Editing a nanobody against an Alcaligenes helix-turn-helix protein

The target is a helix-turn-helix domain-containing protein from Alcaligenes: MFTFGQRLKEERERIGLSQADFGALAGVSKVSQINYEKDVRSPDAKYLCALHENKIDTCYLLSGIRAANGPTIADELAGLSDAWEAVDWALAEAKKTLPPEKKRKAAEALYMAVKHGEGEAKPLARLMSKAA

The starting binder is a nanobody, numbered sequentially rather than by an antibody scheme: QVQLQESGGGLVQPGGSLRLSCAASGSIESIFGMGWYRQDPGKGRELVALIMSDGQPLYAGSVKGRFTISRDNAKNTVYLEMSSLKPEDTAVYYCNAKRRDEYGRTIHFWGQGTQVTVSS

Computed backbone of the complex, before any changes:
């Protein structure tokens, strides 16, 4: 099992920075960075906040478990709302309607297609409206 | 190999702004990070900013909030927008590109450098 210092070294090497340069992200000396990586001393919350602000995965550093890289609830809602709007737009363009249940299923399918890189919301919604 | 061409340096008053550009060419498909370092005479190069291939920017604490790094993937060009410039920012700025060797170690490529001078 990797220690905190070993995970810190792993992240630094992934980014391609020296100990001095990585320490500079958080305003600490090279010696401090070396000591953190060797588990000789633990960094404070200010250090971790600085790494977080630079988008380094501090959850992984602290727990050994990668942060969830999936979208937040807000991101999921925005994505589904965009899909719903695209479905409504395509139906209006085609002068068609759908029952609420079918509209929901269309929006869910569209969201998943966009999420998987199969296309953009409005062009895909237009294709879906023609197939229906 | 990778070739890096910097531009945009110059003389500016304190509080002013500059934009540095670095165009990458050659064998660029395996570059995982690009960024800027700076160097005073007689000292080593120090990190200013780095942008990872996934778009993640990183900044040295001394420039955070004042400098912005960005990348145009279509042009393989990295930009450093420098604002609120201080005399302490005076240095030669070097573009840097990072690649992995077959053992996972970082290989660095460097540009020729561009002078930034902040002086009243």
């Amino acid at each position: 099992m990797f220690t905190f210092g070993q995970r810190l070294k792993e992240e630094r090497e992934r980014i391609g920075l020296s100990q001095a340069d990585f320490g500079a992200l958080a305003g600490v000396s090279k010696v401090s960075q070396i000591n953190y990586e060797k588990d000789v001393r633990s960094p404070d919350a200010k250090y971790l906040c600085a790494l977080h602000e630079n988008k380094i995965d501090t959850c992984y550093l602290l727990s050994g478990i990668r942060a969830a890289n999936g979208p937040t609830i807000a991101d999921e809602l925005a994505g589904l709302s965009d899909a719903w709007e695209a479905v409504d737009w395509a139906l209006a363009e085609a002068k068609k309607t759908l029952p609420p249940e079918k509209k929901r299923k269309a929006a869910e399918a569209l969201y998943m297609a966009v999420k998987h890189g199969e296309g953009e919301a409005k062009p895909l919604a237009r294709l879906m409206s023609k197939a229906a | 190999q990778v070739q890096l061409q910097e531009s945009g340096g110059g003389l500016v008053q304190p509080g002013g702004s500059l934009r540095l550009s670095c165009a990458a060419s050659g064998s660029i498909e395996s570059i995982f990070g690009m960024g800027w370092y700076r160097q005073d005479p007689g000292k080593g190069r120090e990190l200013v900013a780095l942008i990872m291939s996934d778009g993640q920017p990183l900044y040295a604490g001394s420039v955070k909030g004042r400098f912005t790094i960005s990348r145009d993937n279509a042009k393989n060009t990295v930009y450093l927008e420098m604002s609120s410039l201080k005399p302490e920012d005076t240095a030669v700025y070097y573009c840097n590109a990072k690649r992995r060797d077959e053992y996972g170690r970082t290989i660095h490529f460097w540009g020729q450098g561009t002078q930034v001078t902040v002086s009243s």

Every structure and outcome here is a computed prediction, and none is measured.

Step 1 is L58D, in the binder's CDR2, where Leu58 rests against the target's Ile15, Leu25, Asn54 and Ile56. Predicted affinity is far lower, and the starting design remains the parent, the design on which further edits are made. The variant cannot be placed reliably on the target, so its contacts are unknown. A likely cause is the cost of taking a charged carboxylate out of water and into a mostly hydrophobic patch.

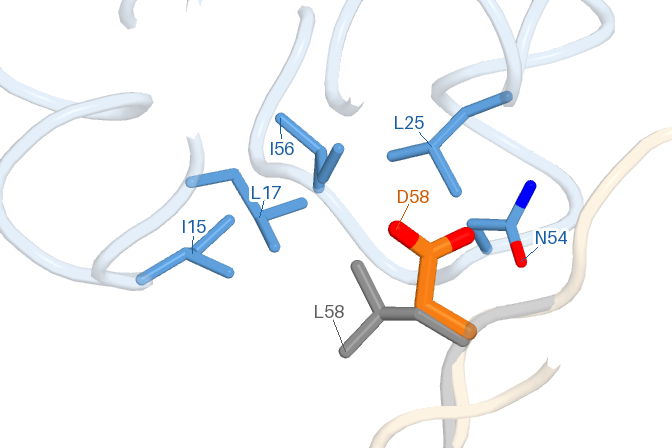
L58D laid onto the parent's pose, with the old side chain in gray, the new one in orange, and target residues Ile15, Leu17, Leu25, Asn54 and Ile56 in blue. In every panel, a dashed line is a polar contact in that particular model; the discussion ignores those that don't recur across predictions.

Step 2 is Q56W, also in CDR2. Gln56 hydrogen-bonds to the target backbone at Asn54 and Lys55 and lies against Lys55. The variant scores above the parent and replaces it. Trp56 keeps the bond to Asn54 and covers the target's Ile15, Lys55 and Ile56, so the indole probably helps by burying nonpolar surface while still offering a hydrogen bond donor. Elsewhere in the binder, Ala60 now meets target Ala24, Leu58 gives up Ile15 and Ile56, and Lys98 loses its bond to the backbone of target Gly16.

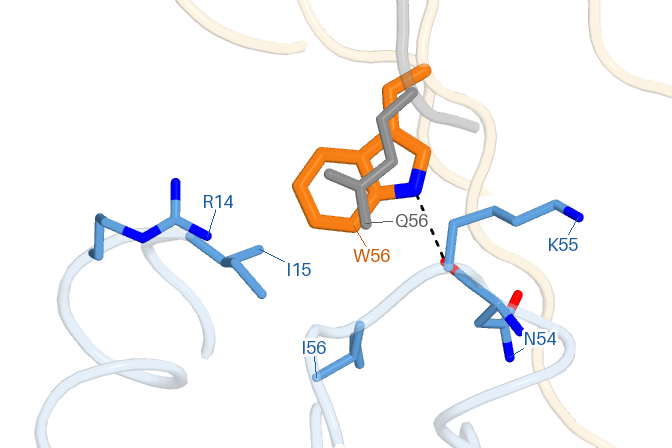
Q56W, with target residues Arg14, Ile15, Asn54, Lys55 and Ile56.

Step 3 is L58F. In the new parent, Leu58 sits against target Asn54. With phenylalanine, predicted affinity is much lower, and leucine stays. Phe58 reaches the target's Ile15, Leu25, Asn54 and Ile56, but binder Trp56 loses both isoleucines and binder Ala60 leaves Ala24. The ring seems to compete with the tryptophan for the same surface, gaining contacts at its neighbour's expense.

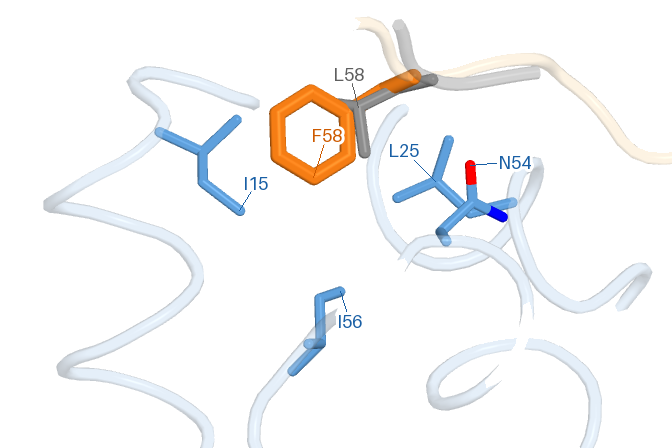
L58F, with target residues Ile15, Leu25, Asn54 and Ile56.

Step 4 is R100Q, in CDR3, where Arg100 hydrogen-bonds to the backbone of the target's Glu13 and Arg14. This edit scores below the parent and is dropped. Gln100 only grazes Glu13, and the binder's Leu47 loses contact with target Leu17. Glu13 and Arg14 lie near the end of a helix, where exposed carbonyls suit a long, positively charged donor. Glutamine is shorter and neutral, which probably explains the loss.

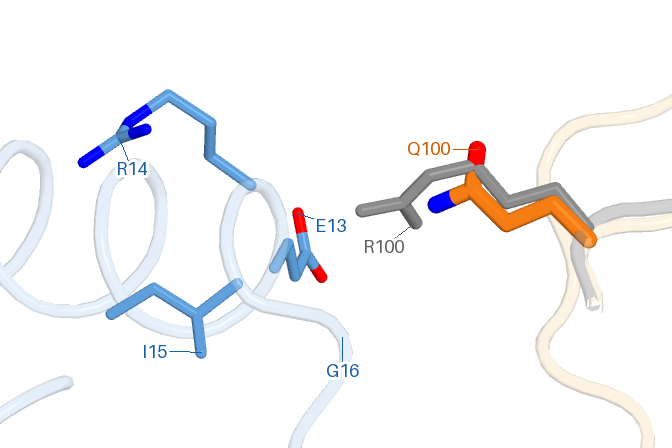
R100Q, with target residues Glu13 to Gly16.

Step 5, K98L, changes a CDR3 lysine that only brushes the target's Gly16 and Leu17. Predicted affinity is about the same, and the parent is kept. Leu98 has no lasting contact with the target. The binder's Leu47 and Met52 also part from Leu17 and Ile15 respectively, and its Arg100 loses the bond to Glu13. The lysine appears to contribute little, though the contacts do not explain why the other losses are tolerated.

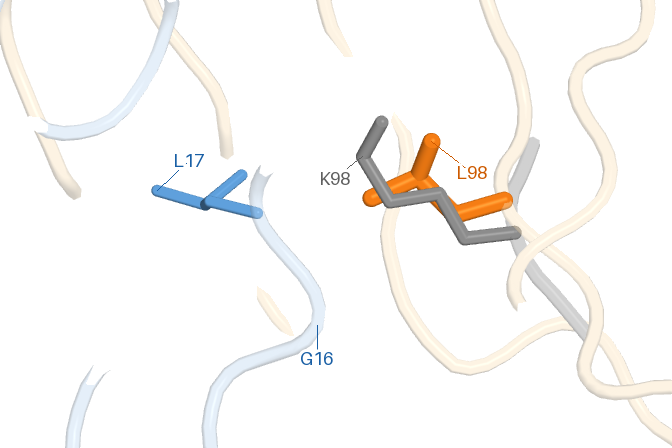
K98L, with target residues Gly16 and Leu17.

Step 6 is Y59G. Tyr59, in CDR2, uses its backbone to hydrogen-bond to target Asn54. The glycine variant has lower predicted affinity and is set aside. That bond survives, but the binder's Lys64 loses its bond to the backbone of target Glu53. Glycine may make this stretch of the binder too flexible to hold nearby residues in place.

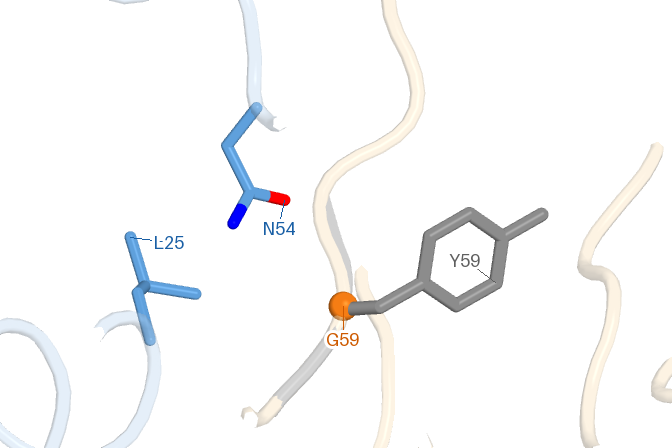
Y59G, with target residues Leu25 and Asn54.

Step 7, L58W, replaces the leucine that lies against target Asn54. It scores far below the parent and is discarded. The prediction settles on no dependable arrangement of the complex. Most likely there is no room for another indole beside the binder's Trp56.

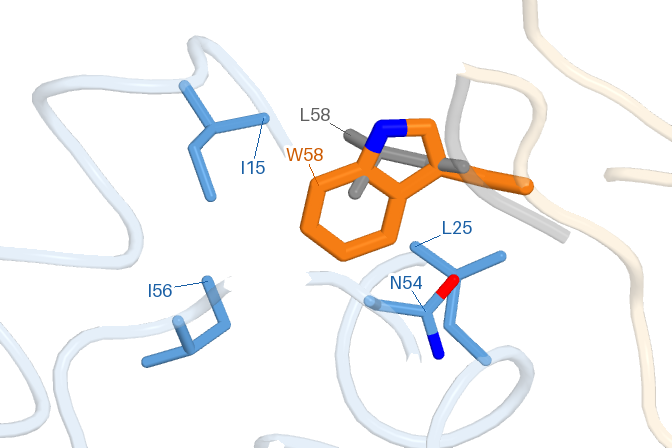
L58W, with target residues Ile15, Leu25, Asn54 and Ile56.

Step 8 is M52W, at a CDR2 methionine that leans on target Ile15. Predicted affinity is far lower, so methionine is retained. How the variant would sit on the target is uncertain, and no new contacts can be assigned. A flexible methionine can mould itself around a branched side chain, whereas a broad, rigid ring may hold the two surfaces apart.

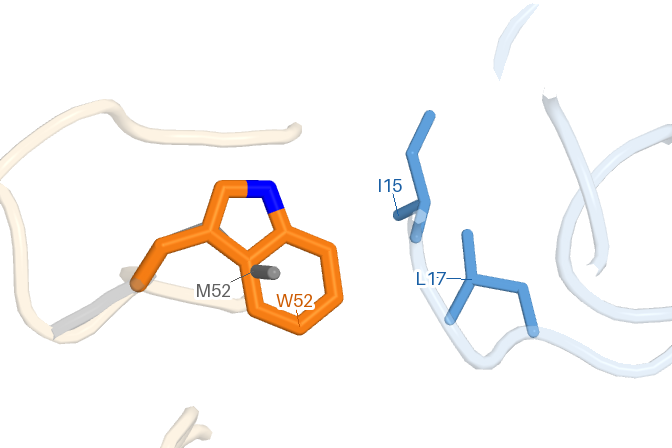
M52W laid onto the parent's pose, with target residues Ile15 and Leu17.

Step 9 is F32Y, in CDR1, where Phe32 lies over target Gly16. The variant scores about level with the parent and is not adopted. Tyr32 keeps that packing and adds a hydrogen bond to the Gly16 backbone, while binder Leu47 loses target Leu17. The new bond may do little more than repay the bonds to water that it replaces.

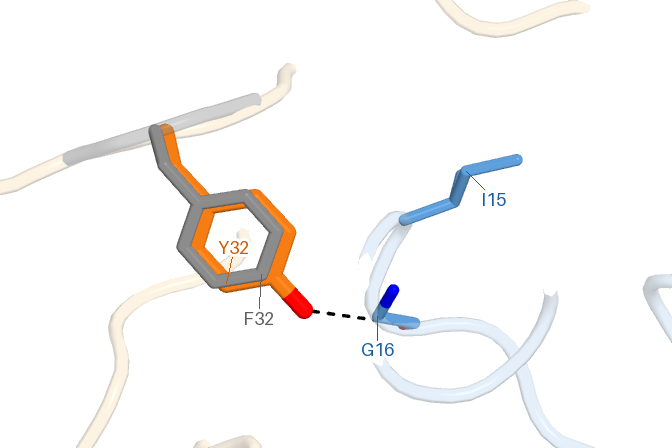
F32Y, with target residues Ile15 and Gly16.

Step 10 is T106V, at a CDR3 threonine that hydrogen-bonds to the backbone of target Gly16. Predicted affinity is higher, and the parent now carries Q56W + T106V. Val106 trades the bond for packing against Gly16, and the contact between binder Leu47 and target Leu17 is lost. Valine has nearly the shape of threonine, with a methyl in place of the hydroxyl. It plausibly covers the exposed backbone at the glycine without the cost of stripping water from a polar side chain.

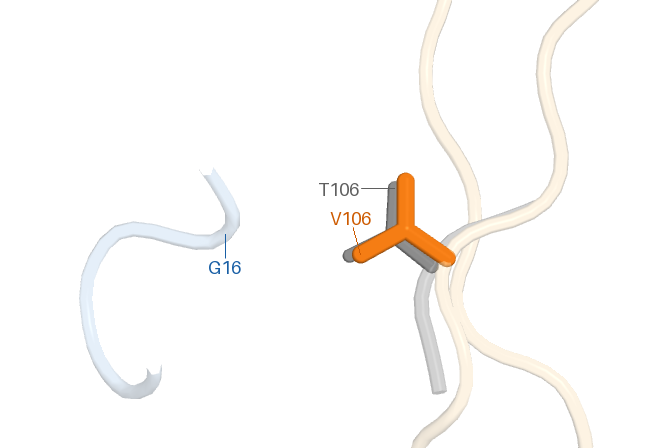
T106V, with target residue Gly16.

Step 11, P57A, alters a CDR2 proline in only glancing contact with target Asn54. Predicted affinity is essentially unchanged, and proline stays. Ala57 skims Asn54 in the same way, which suggests that the interface depends on neither the proline ring nor its rigidity.

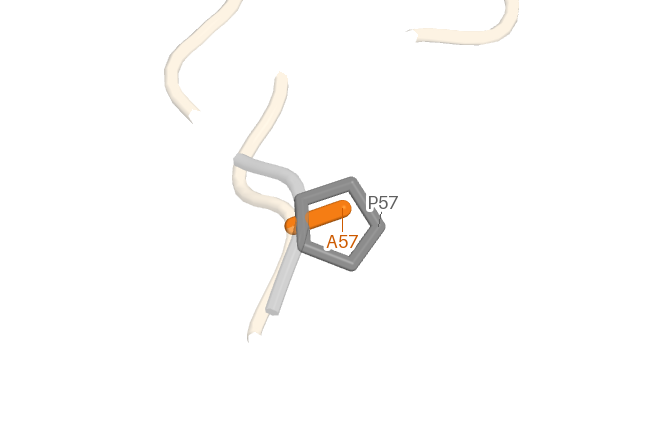
P57A, with no target residue close enough to be drawn.

Step 12 is E29S, at a CDR1 glutamate with no consistent target contact. The variant and the parent score about alike, and the parent stands. Ser29 does not engage the target either, so the position is probably too far from the interface for its charge to matter.

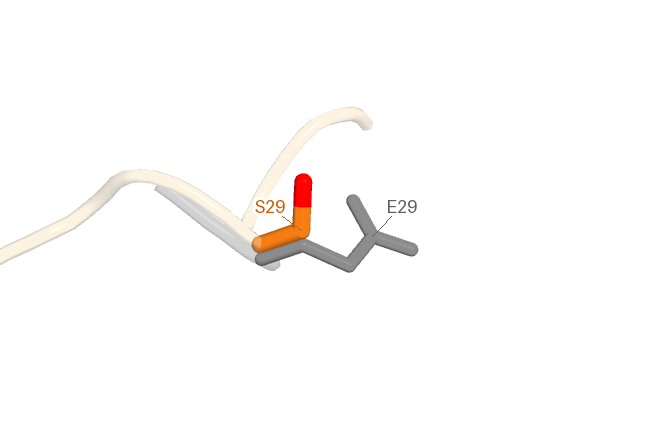
E29S, with no target residue near enough to show.

Step 13 applies R100Q to the parent that carries Val106, in which Arg100 still bonds to the target backbone at Glu13 and Arg14. Predicted affinity is again lower, and the edit is dropped. This time Gln100 makes no stable contact at all. The same result in two backgrounds supports the idea that the arginine's bonds matter.

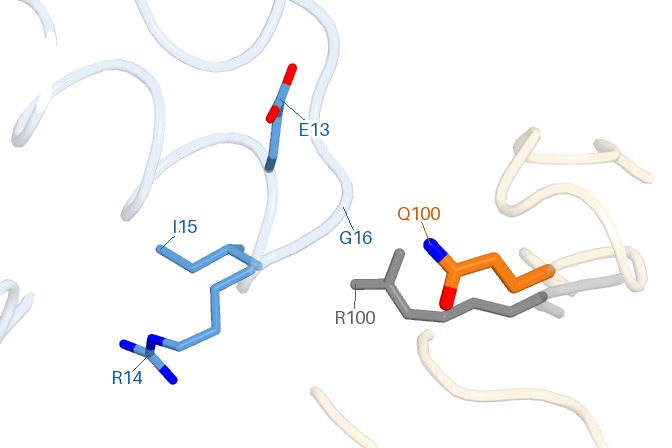
R100Q in the Val106 background, with target residues Glu13 to Gly16.

Step 14 is R100H, replacing the same arginine that bonds to the target's Glu13 and Arg14. Histidine scores far below the parent, and arginine remains. His100 does not stay in touch with the target, although binder Leu47 regains target Leu17. The short, mostly neutral imidazole presumably cannot reach the carbonyls. The contacts do not show why the penalty is larger than with glutamine.

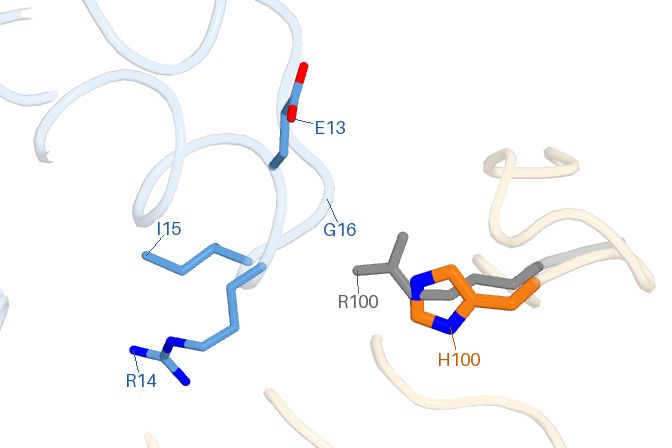
R100H, with target residues Glu13 to Gly16.

Step 15 is L58Y. In this parent, Leu58 touches the target's Leu25 and Asn54. The variant's predicted affinity is much lower, so it is not carried forward. Tyr58 spreads over the target's Ile15, Leu25, Asn54 and Ile56, and the binder's Leu47 and Leu50 pick up target Leu17, but Trp56 loses both isoleucines. As with phenylalanine, the ring appears to crowd the tryptophan off its site, and the added packing does not compensate.

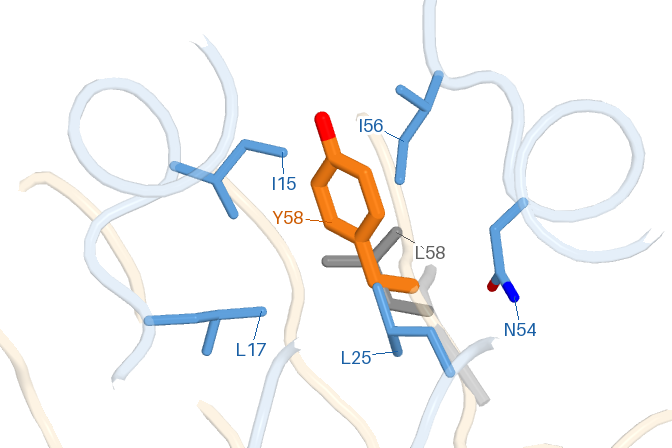
L58Y, with target residues Ile15, Leu17, Leu25, Asn54 and Ile56.

Step 16 is Y59H, at the tyrosine whose backbone bonds to target Asn54. It scores roughly even with the parent, which is kept. His59 preserves the bond, while binder Leu58 slips off target Leu25. Together with the glycine result, this suggests that position 59 needs a side chain to steady the backbone, though not necessarily tyrosine's.

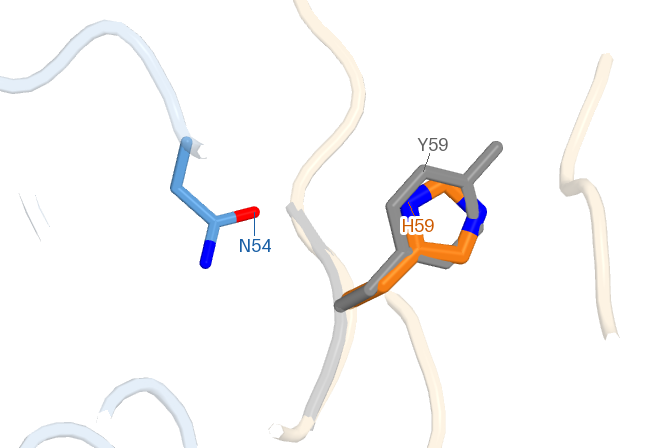
Y59H, with the parent laid onto the new pose and target residue Asn54 shown.

The best design overall is Q56W + T106V, with higher predicted affinity than the start and a confidently modelled interface: QVQLQESGGGLVQPGGSLRLSCAASGSIESIFGMGWYRQDPGKGRELVALIMSDGWPLYAGSVKGRFTISRDNAKNTVYLEMSSLKPEDTAVYYCNAKRRDEYGRVIHFWGQGTQVTVSS

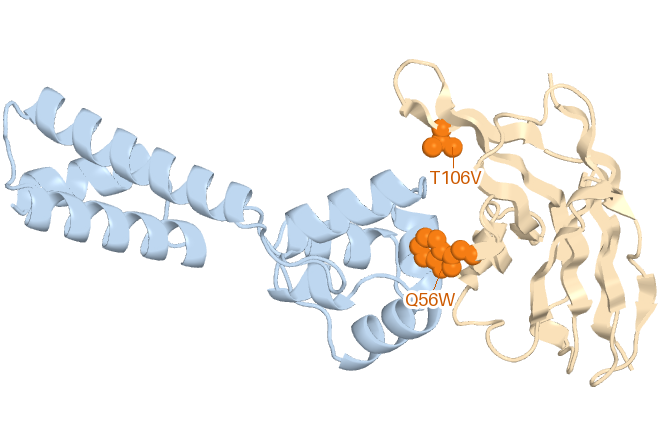
The whole final complex, with the target in pale blue, the binder in pale orange, and the Q56W + T106V side chains as orange spheres.

The predictions favor a binder whose CDR2 covers the target's hydrophobic patch of Ile15, Leu25 and Ile56 without crowding it. That means tryptophan at binder position 56, where it also bonds to the backbone of target Asn54, leucine at 58, and methionine rather than tryptophan at 52. At the neighbouring helix end, they favor a long, positive arginine at 100 to reach the backbone of the target's Glu13 and Arg14. Over target Gly16, they prefer valine to threonine at 106 and accept phenylalanine or tyrosine at 32.

In the final model, the binder's framework completes the interface, with Tyr37 and Leu47 at target Asp21, Ala60 and Gly61 at target Ala24, and Lys64 in a salt bridge with target Glu53, although no step edits these positions. The edits tried at binder positions 29, 57 and 98 make little difference. The changes to avoid, as far as the predictions go, are aspartate or an aromatic ring at 58, a bulky ring at 52, glycine at 59, and a shorter, uncharged side chain at 100.